Scientist: The target is a bacterial cytochrome c: MKSAKLKSLKLQSVKSFGLIALTALALTACGDKAPAGASSATSPDVKARQDLMQDWRAANDILKGMMENPANFDAATFKEQAEFISGSTVQMWTHFNDANAKGDSQDAVWSDAAGFQTKKDEFDAATQNLVAVAATAQSADDVHTAFGAMAENCGSCHKVYKK

The starting antibody Fv, numbered sequentially along each chain, is: VH: QVQLVQSGAEVKKPGSSVKVSCKASGYTKKINAIHWVRQAPGQGLEWMGIIYIDPGLAYYNQRFKGRVTITADESTSTAYMELSSLRSEDTAVYYCARKDNPDSGLAYWGQGTLVTVSS VL: DIVMTQTPLSLSVTPGQPASISCRSSQSLDDDFWGTDLHWYLQKPGQSPQLLIYKVSDRFSGVPDRFSGSGSGTDFTLKISRVEAEDVGVYYCMQGTFTSSTFGQGTKLEIK

The two are predicted to dock like this:
């Protein structure tokens, strides 16, 4: 679920005062040009990855809670959260196209593109399998192995590709 | 900004129940979980439980199992904590609290609700 | 349940001097994927608790940089490089999981 609409429409920090989106707009003499670029602004890709990772954490917390407390298992909720993670992987991967937008990512994300691609494919497969298993699950036991496999793929990717 | 506003102080008799409310405002991010924490006079903080408002899943500190029920009303952005079979040692300030994001600690706290249990 | 043990339970510090508070968990809080959910709070007299440090070492917005956190495994430390009068209160560590959380018993900091 994205609230991206605010980003596109509210770029009205107008200007009067040195802003600027995609364009710079405008104005002449603000002494606040001390290079904020000394800390390059978080790129849109870095922010998008961070926002989506937090959404994945929220979804994962719900799923893990059901694994650790099986009496709370709710099949519809489990399926919905699993579908969210799996359905948003393509969006996540689009935010790694710019090698200059590193954030907390290791250089290996781009310098070992084949290895990173393997990890993306393994994670995609693990989440797709989790969704398939969740579609008919009646209890935490029914999804336990598939959930564990997804969690393991998360950990193994971060060990290599995250600072 | 983000605020958590709790219901007012209550005086209760032993054996009765109390239900404290916590209304969230100014925040609509995906984090929709409310924690409950209490503090007896002169004592430290004690975690009571959590509710994930959507989908309405609650988890409890086992010390309170059977006596505490945490619920929520999504339409009013309000969480509730009900403690039954009250005893004098349940006299405490009861707080609700919430994270800023899934990785943070409890960044936002209600003002606290004093519940006094006395004969 | 994870037990969190703070030391010292009480601390009296001359203004301008450093302070250090220890927090020990009964089992490791390490987590390779999500990181370590170890947080620090200050409760000033008469107030609700406020978040100082999350994830072992990250300062929450608005927290002065004289506060720092460190540690791993079972041993964590909050440091105040130069104590000020406004730092008086009770400090709590907390381990937080999505279904369970535990506070330490608190460390009262006073000014000498």
């Amino acid at each position: 679920m994205k609230s991206a609409k605010l980003k596109s429409l509210k770029l009205q920090s107008v200007k009067s005062f040195g802003l600027i989106a995609l364009t710079a707009l405008a104005l002449t003499a603000c002494g606040d040009k001390a290079p904020a670029g000394a800390s390059s602004a978080t790129s849109p890709d870095v922010k998008a990855r961070q926002d989506l990772m937090q959404d994945w954490r929220a979804a994962n917390d719900i799923l893990k809670g059901m694994m650790e407390n099986p009496a709370n298992f709710d099949a519809a909720t489990f399926k919905e959260q699993a579908e969210f993670i799996s359905g948003s992987t393509v969006q996540m991967w689009t935010h790694f196209n710019d090698a200059n937008a590193k954030g907390d990512s290791q250089d290996a994300v781009w310098s070992d593109a084949a290895g990173f691609q393997t990890k993306k494919d393994e994670f995609d497969a693990a989440t797709q399998n989790l969704v398939a298993v969740a579609a008919t699950a009646q209890s935490a036991d029914d999804v336990h192995t598939a959930f564990g496999a997804m969690a393991e793929n998360c950990g193994s990717c971060h060990k290599v590709y995250k600072k | 900004q983000v605020q958590l506003v709790q219901s007012g102080a209550e005086v209760k008799k032993p054996g009765s129940s109390v239900k404290v409310s916590c209304k969230a405002s100014g925040y609509t991010k995906k984090i929709n979980a409310i924690h409950w924490v209490r503090q007896a006079p002169g004592q430290g903080l004690e975690w009571m439980g959590i509710i994930y408002i959507d989908p309405g899943l609650a988890y409890y500190n086992q010390r309170f199992k059977g006596r505490v029920t945490i619920t929520a009303d999504e339409s009013t952005s309000t969480a509730y904590m009900e403690l039954s079979s009250l005893r004098s040692e349940d006299t405490a300030v009861y707080y609700c609290a919430r994270k800023d994001n899934p990785d943070s600690g409890l960044a936002y706290w209600g003002q606290g609700t004093l519940v006094t249990v006395s004969s | 349940d994870i037990v969190m043990t703070q030391t010292p339970l009480s601390l009296s510090v001359t203004p301008g001097q450093p302070a250090s508070i220890s927090c020990r968990s009964s089992q490791s809080l390490d987590d390779d994927f999500w990181g370590t959910d170890l947080h620090w709070y200050l409760q000033k007299p008469g107030q609700s608790p406020q978040l100082l440090i999350y994830k072992v070492s990250d300062r929450f917005s608005g927290v002065p940089d004289r506060f720092s956190g460190s540690g791993s495994g079972t041993d964590f430390t909050l440091k105040i490089s130069r104590v000020e009068a406004e730092d008086v209160g009770v400090y709590y560590c907390m381990q937080g999981t999505f279904t369970s959380s535990t506070f330490g018993q608190g460390t009262k900091l006073e000014i000498k």

Colleague: All structures and outcomes here are computed, not measured in experiments.

Scientist: What does heavy Y52N do, in CDR-H2?

Colleague: It gives a large predicted loss. The tyrosine rests against target I62, and with asparagine the antibody has no reliable placement. A small polar side chain probably cannot cover that hydrophobic helix residue as a ring does.

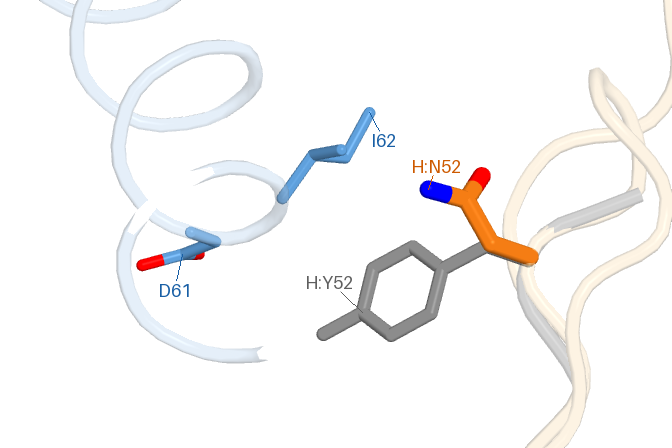
Heavy Y52N beside target D61 and I62, with the old side chain gray, the new one orange and target residues blue. Only one of the repeated predictions is pictured each time, with dashes for its possible hydrogen bonds; the text goes by what most predictions agree on, which may be fewer bonds.

Scientist: And heavy D103Q, in CDR-H3?

Colleague: The prediction is essentially unchanged, so the start remains the best design so far. Aspartate forms a salt bridge with target R57, while glutamine lies against the same arginine in a shifted pose. The charge itself appears dispensable here.

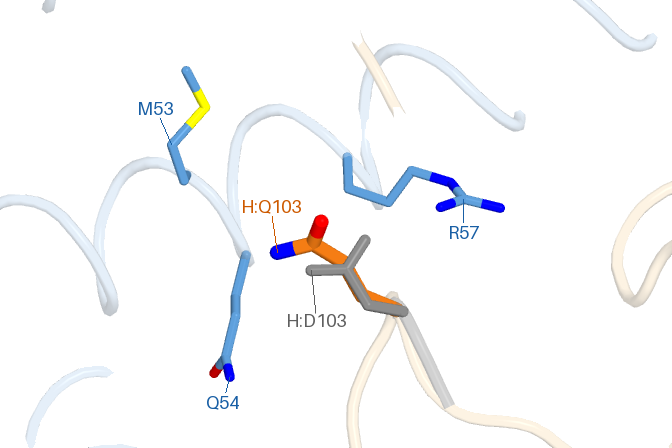
Heavy D103Q with target M53, Q54 and R57.

Scientist: What about replacing prolines in CDR-H2 and CDR-H3, with heavy P55N+P102T?

Colleague: A large loss is predicted. Heavy P55 touches target T77, and heavy P102 sits against target Q54 and R57. Without them, the binding pose is uncertain. Their rings may hold the loops in shape, but either replacement could be responsible.

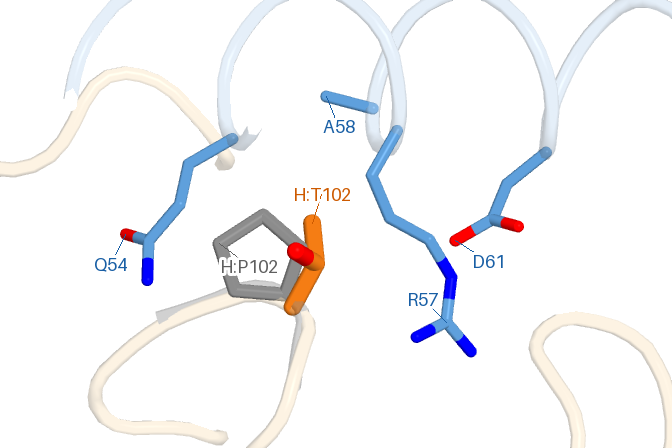
Heavy P102T with target Q54, R57, A58 and D61.

Scientist: How does heavy N101D + light F33Y fare?

Colleague: That candidate suffers a large predicted loss. Originally heavy N101 meets target Q54, and light F33 in CDR-L1 lies on target C154, G155 and H158. No dependable complex emerges afterward. The added charge or hydroxyl could be costly to bury, though their effects cannot be separated.

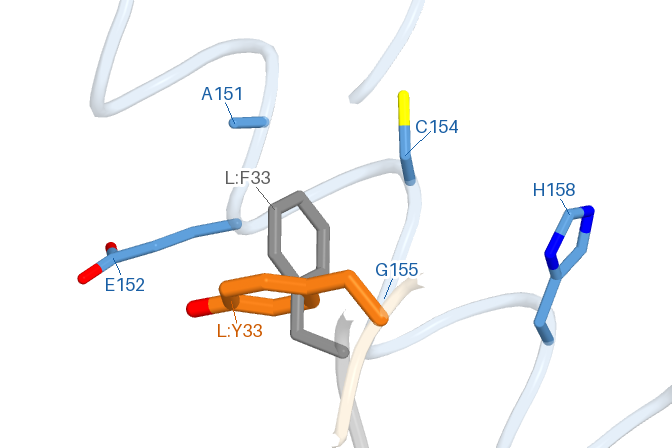
Light F33Y with target C154, G155 and H158.

Scientist: Suppose CDR-L1 carries light F33S+W34D.

Colleague: The result is a large predicted loss, with no trustworthy pose. This removes both the phenylalanine near target H158 and the tryptophan covering target R57 and N60. Serine and aspartate presumably offer too little surface to stand in for those rings.

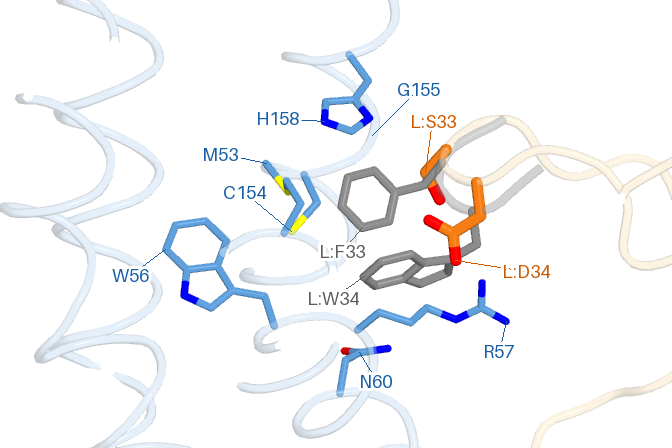
Light F33S+W34D with target R57, N60, C154, G155 and H158.

Scientist: What happens with heavy K30S+D103S?

Colleague: Again the predicted loss is large. Heavy K30 in CDR-H1 normally reaches target D55, and heavy D103 pairs with target R57. The candidate cannot be placed reliably. Serines may be too short for these contacts, and since glutamine is tolerated at heavy 103, losing that charge is unlikely to be the whole explanation.

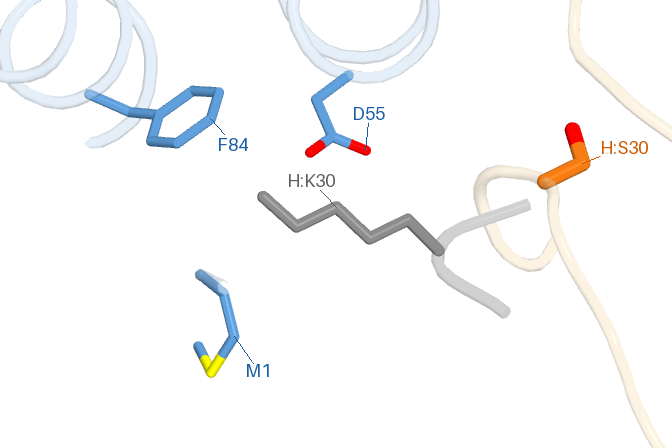
Heavy K30S with target M1, D55 and F84.

Scientist: And heavy T28I+K30R, both in CDR-H1?

Colleague: This brings a predicted gain and becomes the best design so far. Where lysine simply touches target D55, arginine forms salt bridges with target D51 and D55, hydrogen bonds to the D51 backbone and lies against Q54. As the pose shifts, heavy L57 reaches target N72 and heavy D103 hydrogen bonds to target Q54.

Arginine's broad, positive tip seems well suited to this acidic stretch of helix. Heavy position 28 makes no consistent contact before or after, but the gain belongs to the pair, and both replacements carry forward.

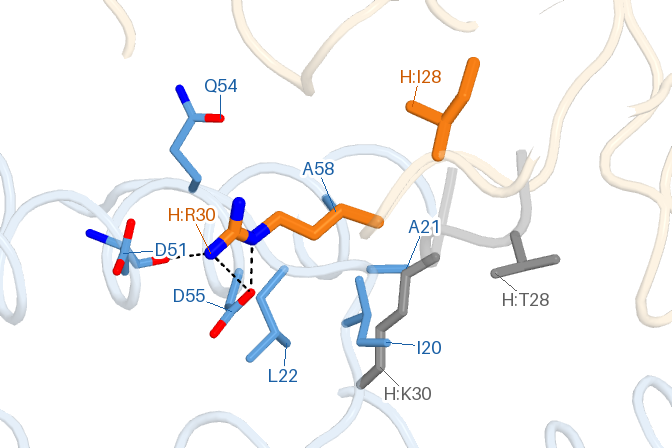
Heavy T28I+K30R with target D51, Q54, D55 and A58.

Scientist: On that background, what does heavy P102T + light D58N do?

Colleague: It produces a large predicted loss and leaves the pose unresolved. Heavy P102 fits against target Q54 and R57, whereas light D58 in CDR-L2 only grazes target K33. Suspicion falls on heavy P102T, which is shared with an earlier loss, but neither candidate isolates it.

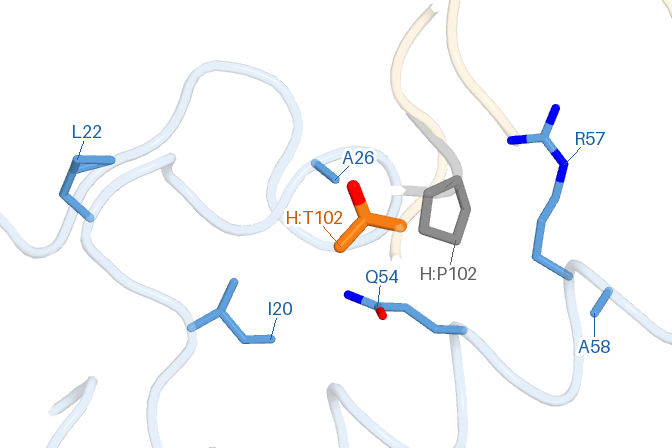
Heavy P102T with target Q54, R57 and A58.

Scientist: What about heavy A58T, in CDR-H2?

Colleague: There is no appreciable predicted change, and it is not kept. Both residues hydrogen bond to target N72 through the backbone, which may explain why the side chain matters little. The pose moves, and heavy L57 loses touch with target N72.

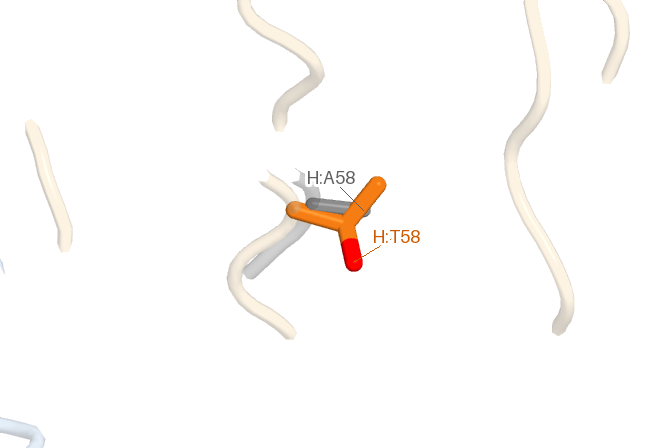
Heavy A58T, with no target residue near enough to be drawn.

Scientist: How does light T99K do, in CDR-L3?

Colleague: It comes out as a predicted loss. Threonine only brushes target G65, E68 and N69, while lysine makes a salt bridge with E68. The pose shifts, however. Although heavy L57 and Y59 gain contacts with target G65, heavy A58 and Y59 let go of target N72, and light D32 no longer rests against target K159. The new charge pair apparently fails to repay those costs.

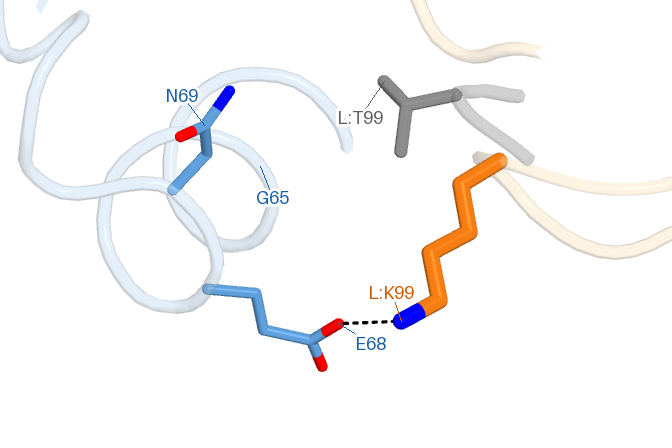
Light T99K with target G65, E68 and N69.

Scientist: And heavy P102R by itself?

Colleague: A large predicted loss follows, without a credible pose. The compact proline against target Q54 and R57 gives way to a long, positive side chain. Crowding, repulsion from target R57 or a looser loop could each contribute.

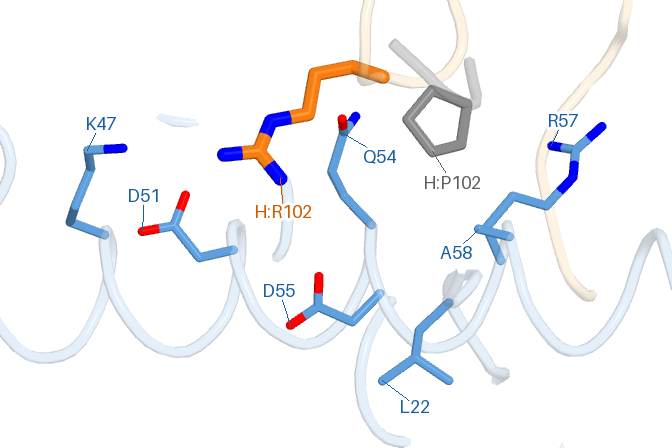
Heavy P102R with target D51, Q54, D55 and R57.

Scientist: What comes of light K55Y, in CDR-L2?

Colleague: The predicted loss is large. Lysine sits near the like charge of target R57, and tyrosine hydrogen bonds to it instead, which looks attractive locally. Yet in the shifted pose, heavy R30 loses its bond to the target D51 backbone, heavy D103 loses its bond to target Q54, and heavy L57 trades target N72 for M66. These distant changes may outweigh the local relief.

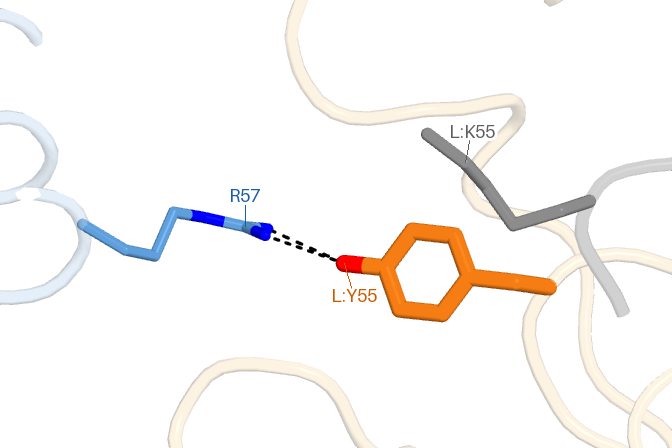
Light K55Y with target R57.

Scientist: What about light F98P, in CDR-L3?

Colleague: That yields a predicted gain and joins heavy T28I+K30R in the best design so far. Phenylalanine touches target D61, K64 and G65, and proline retains D61 and K64. Meanwhile light T99 gains a hydrogen bond to target N69, and heavy L57 meets target M66. Proline's constrained backbone may set the loop in a shape that helps its neighbor reach the target.

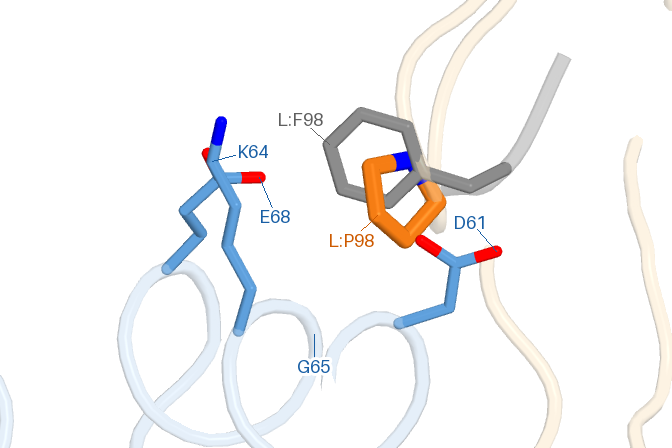
Light F98P with target D61, K64, G65 and E68.

Scientist: Suppose the charges are swapped, with heavy R30D+D103R.

Colleague: The prediction is a large loss. Heavy R30 pairs with target D51 and D55, and heavy D103 with target R57. The swap would put like charges together at both sites, a plausible reason why no convincing pose appears, though the share of each is unknown.

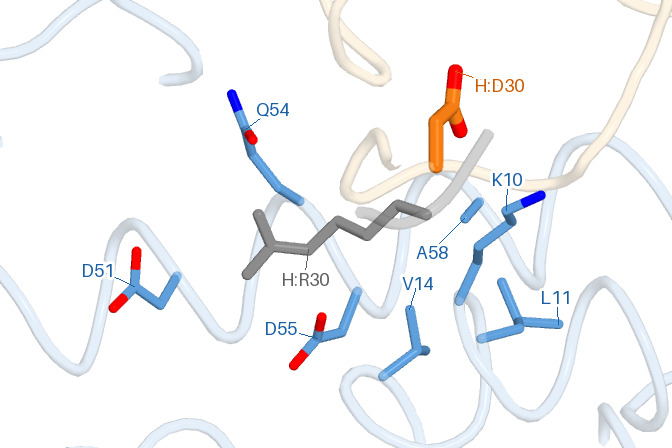
Heavy R30D with target D51, Q54 and D55.

Scientist: How does light Y54F+K55Y compare?

Colleague: It shows a predicted loss. Light 54, a framework position, has no persistent contact either way. The new light Y55 lies against target R57 and hydrogen bonds to it, replacing lysine's like charge. The pose shifts and other hydrogen bonds form, but light D37 loses its salt bridge with target R57. The contacts do not clearly explain this outcome.

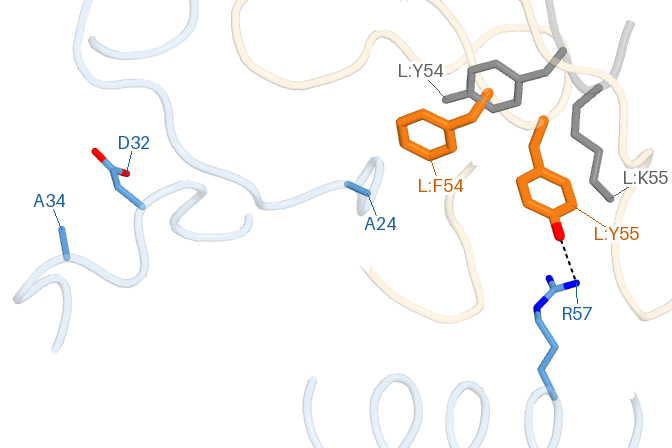
Light Y54F+K55Y with target A24, D32, A34 and R57.

Scientist: And light P98R?

Colleague: It leads to a large predicted loss. Where proline rests on target D61 and K64, arginine forms salt bridges with target D61 and E68 but also approaches the positive K64. In the altered pose, heavy P55, L57 and A58 lose their contacts with target T77, M66 and N72, respectively. The new bridges seem to come at the expense of CDR-H2.

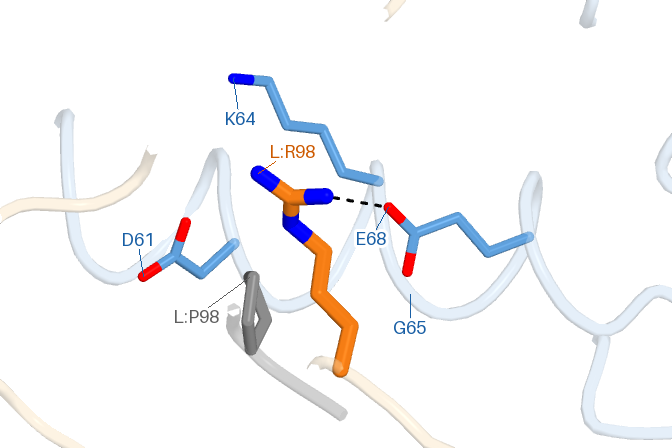
Light P98R with target D61, K64, G65 and E68.

Scientist: What does heavy I31E+P55W give?

Colleague: The prediction stays about level, so the pair is not kept. Tryptophan keeps proline's contact with target T77 and also reaches target K5, I62, E80 and Q81. Heavy I31 has no stable contact, whereas glutamate there sits near the negative target D61. The pose also shifts, and heavy L57 leaves target M66. Extra packing and repulsion may offset each other.

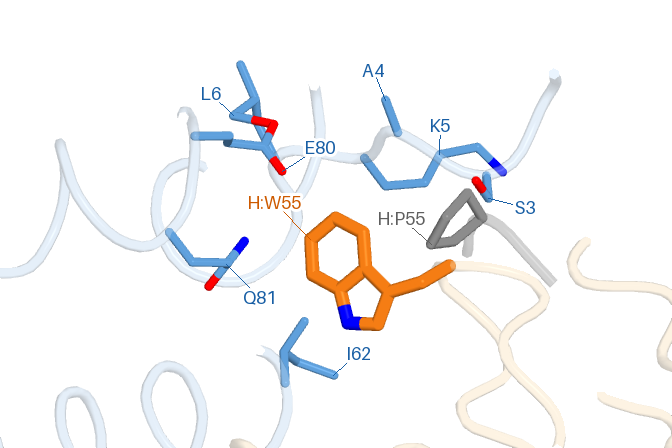
Heavy P55W with target K5, I62, E80 and Q81.

Scientist: Which candidate is best overall?

Colleague: The one carrying heavy T28I+K30R and light F98P. It shows a large predicted gain over the start and has a confidently modelled interface. Its sequence is: VH: QVQLVQSGAEVKKPGSSVKVSCKASGYIKRINAIHWVRQAPGQGLEWMGIIYIDPGLAYYNQRFKGRVTITADESTSTAYMELSSLRSEDTAVYYCARKDNPDSGLAYWGQGTLVTVSS VL: DIVMTQTPLSLSVTPGQPASISCRSSQSLDDDFWGTDLHWYLQKPGQSPQLLIYKVSDRFSGVPDRFSGSGSGTDFTLKISRVEAEDVGVYYCMQGTPTSSTFGQGTKLEIK

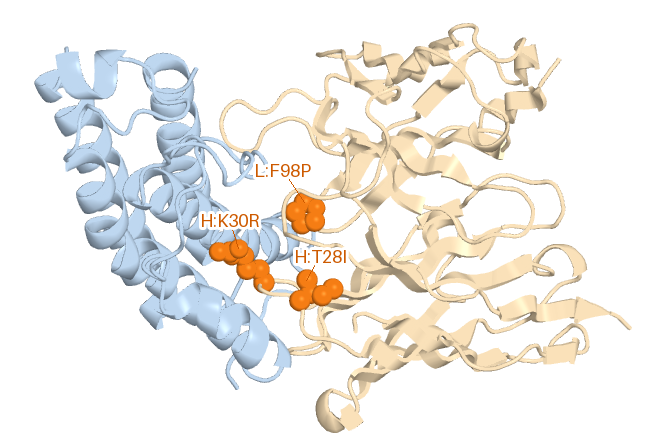
The whole final complex, with the target pale blue, the binder pale orange and side chains that differ from the start as orange spheres.

Scientist: So what does this target want from a binder?

Colleague: The predictions favor arginine at heavy 30 facing target D51 and D55, in a design that also has isoleucine at heavy 28. Around target R57, they favor keeping compact heavy P102, acidic light D37, and aspartate or glutamine at heavy 103. They prefer aromatic cover from heavy Y52 on target I62, and from the light F33 and W34 pair near target H158 and R57. At light 98, proline does better than phenylalanine or arginine, with the small, polar light T99 beside it. Heavy L57, A58 and Y59 complete the interface around target N72.

The predictions disfavor exchanging those aromatics for small polar residues, reversing the charges at heavy 30 and 103 together, and placing arginine at heavy 102 or light 98, lysine at light 99, or tyrosine at light 55. A new salt bridge or hydrogen bond seems to help predicted binding only when the rest of the interface keeps its contacts.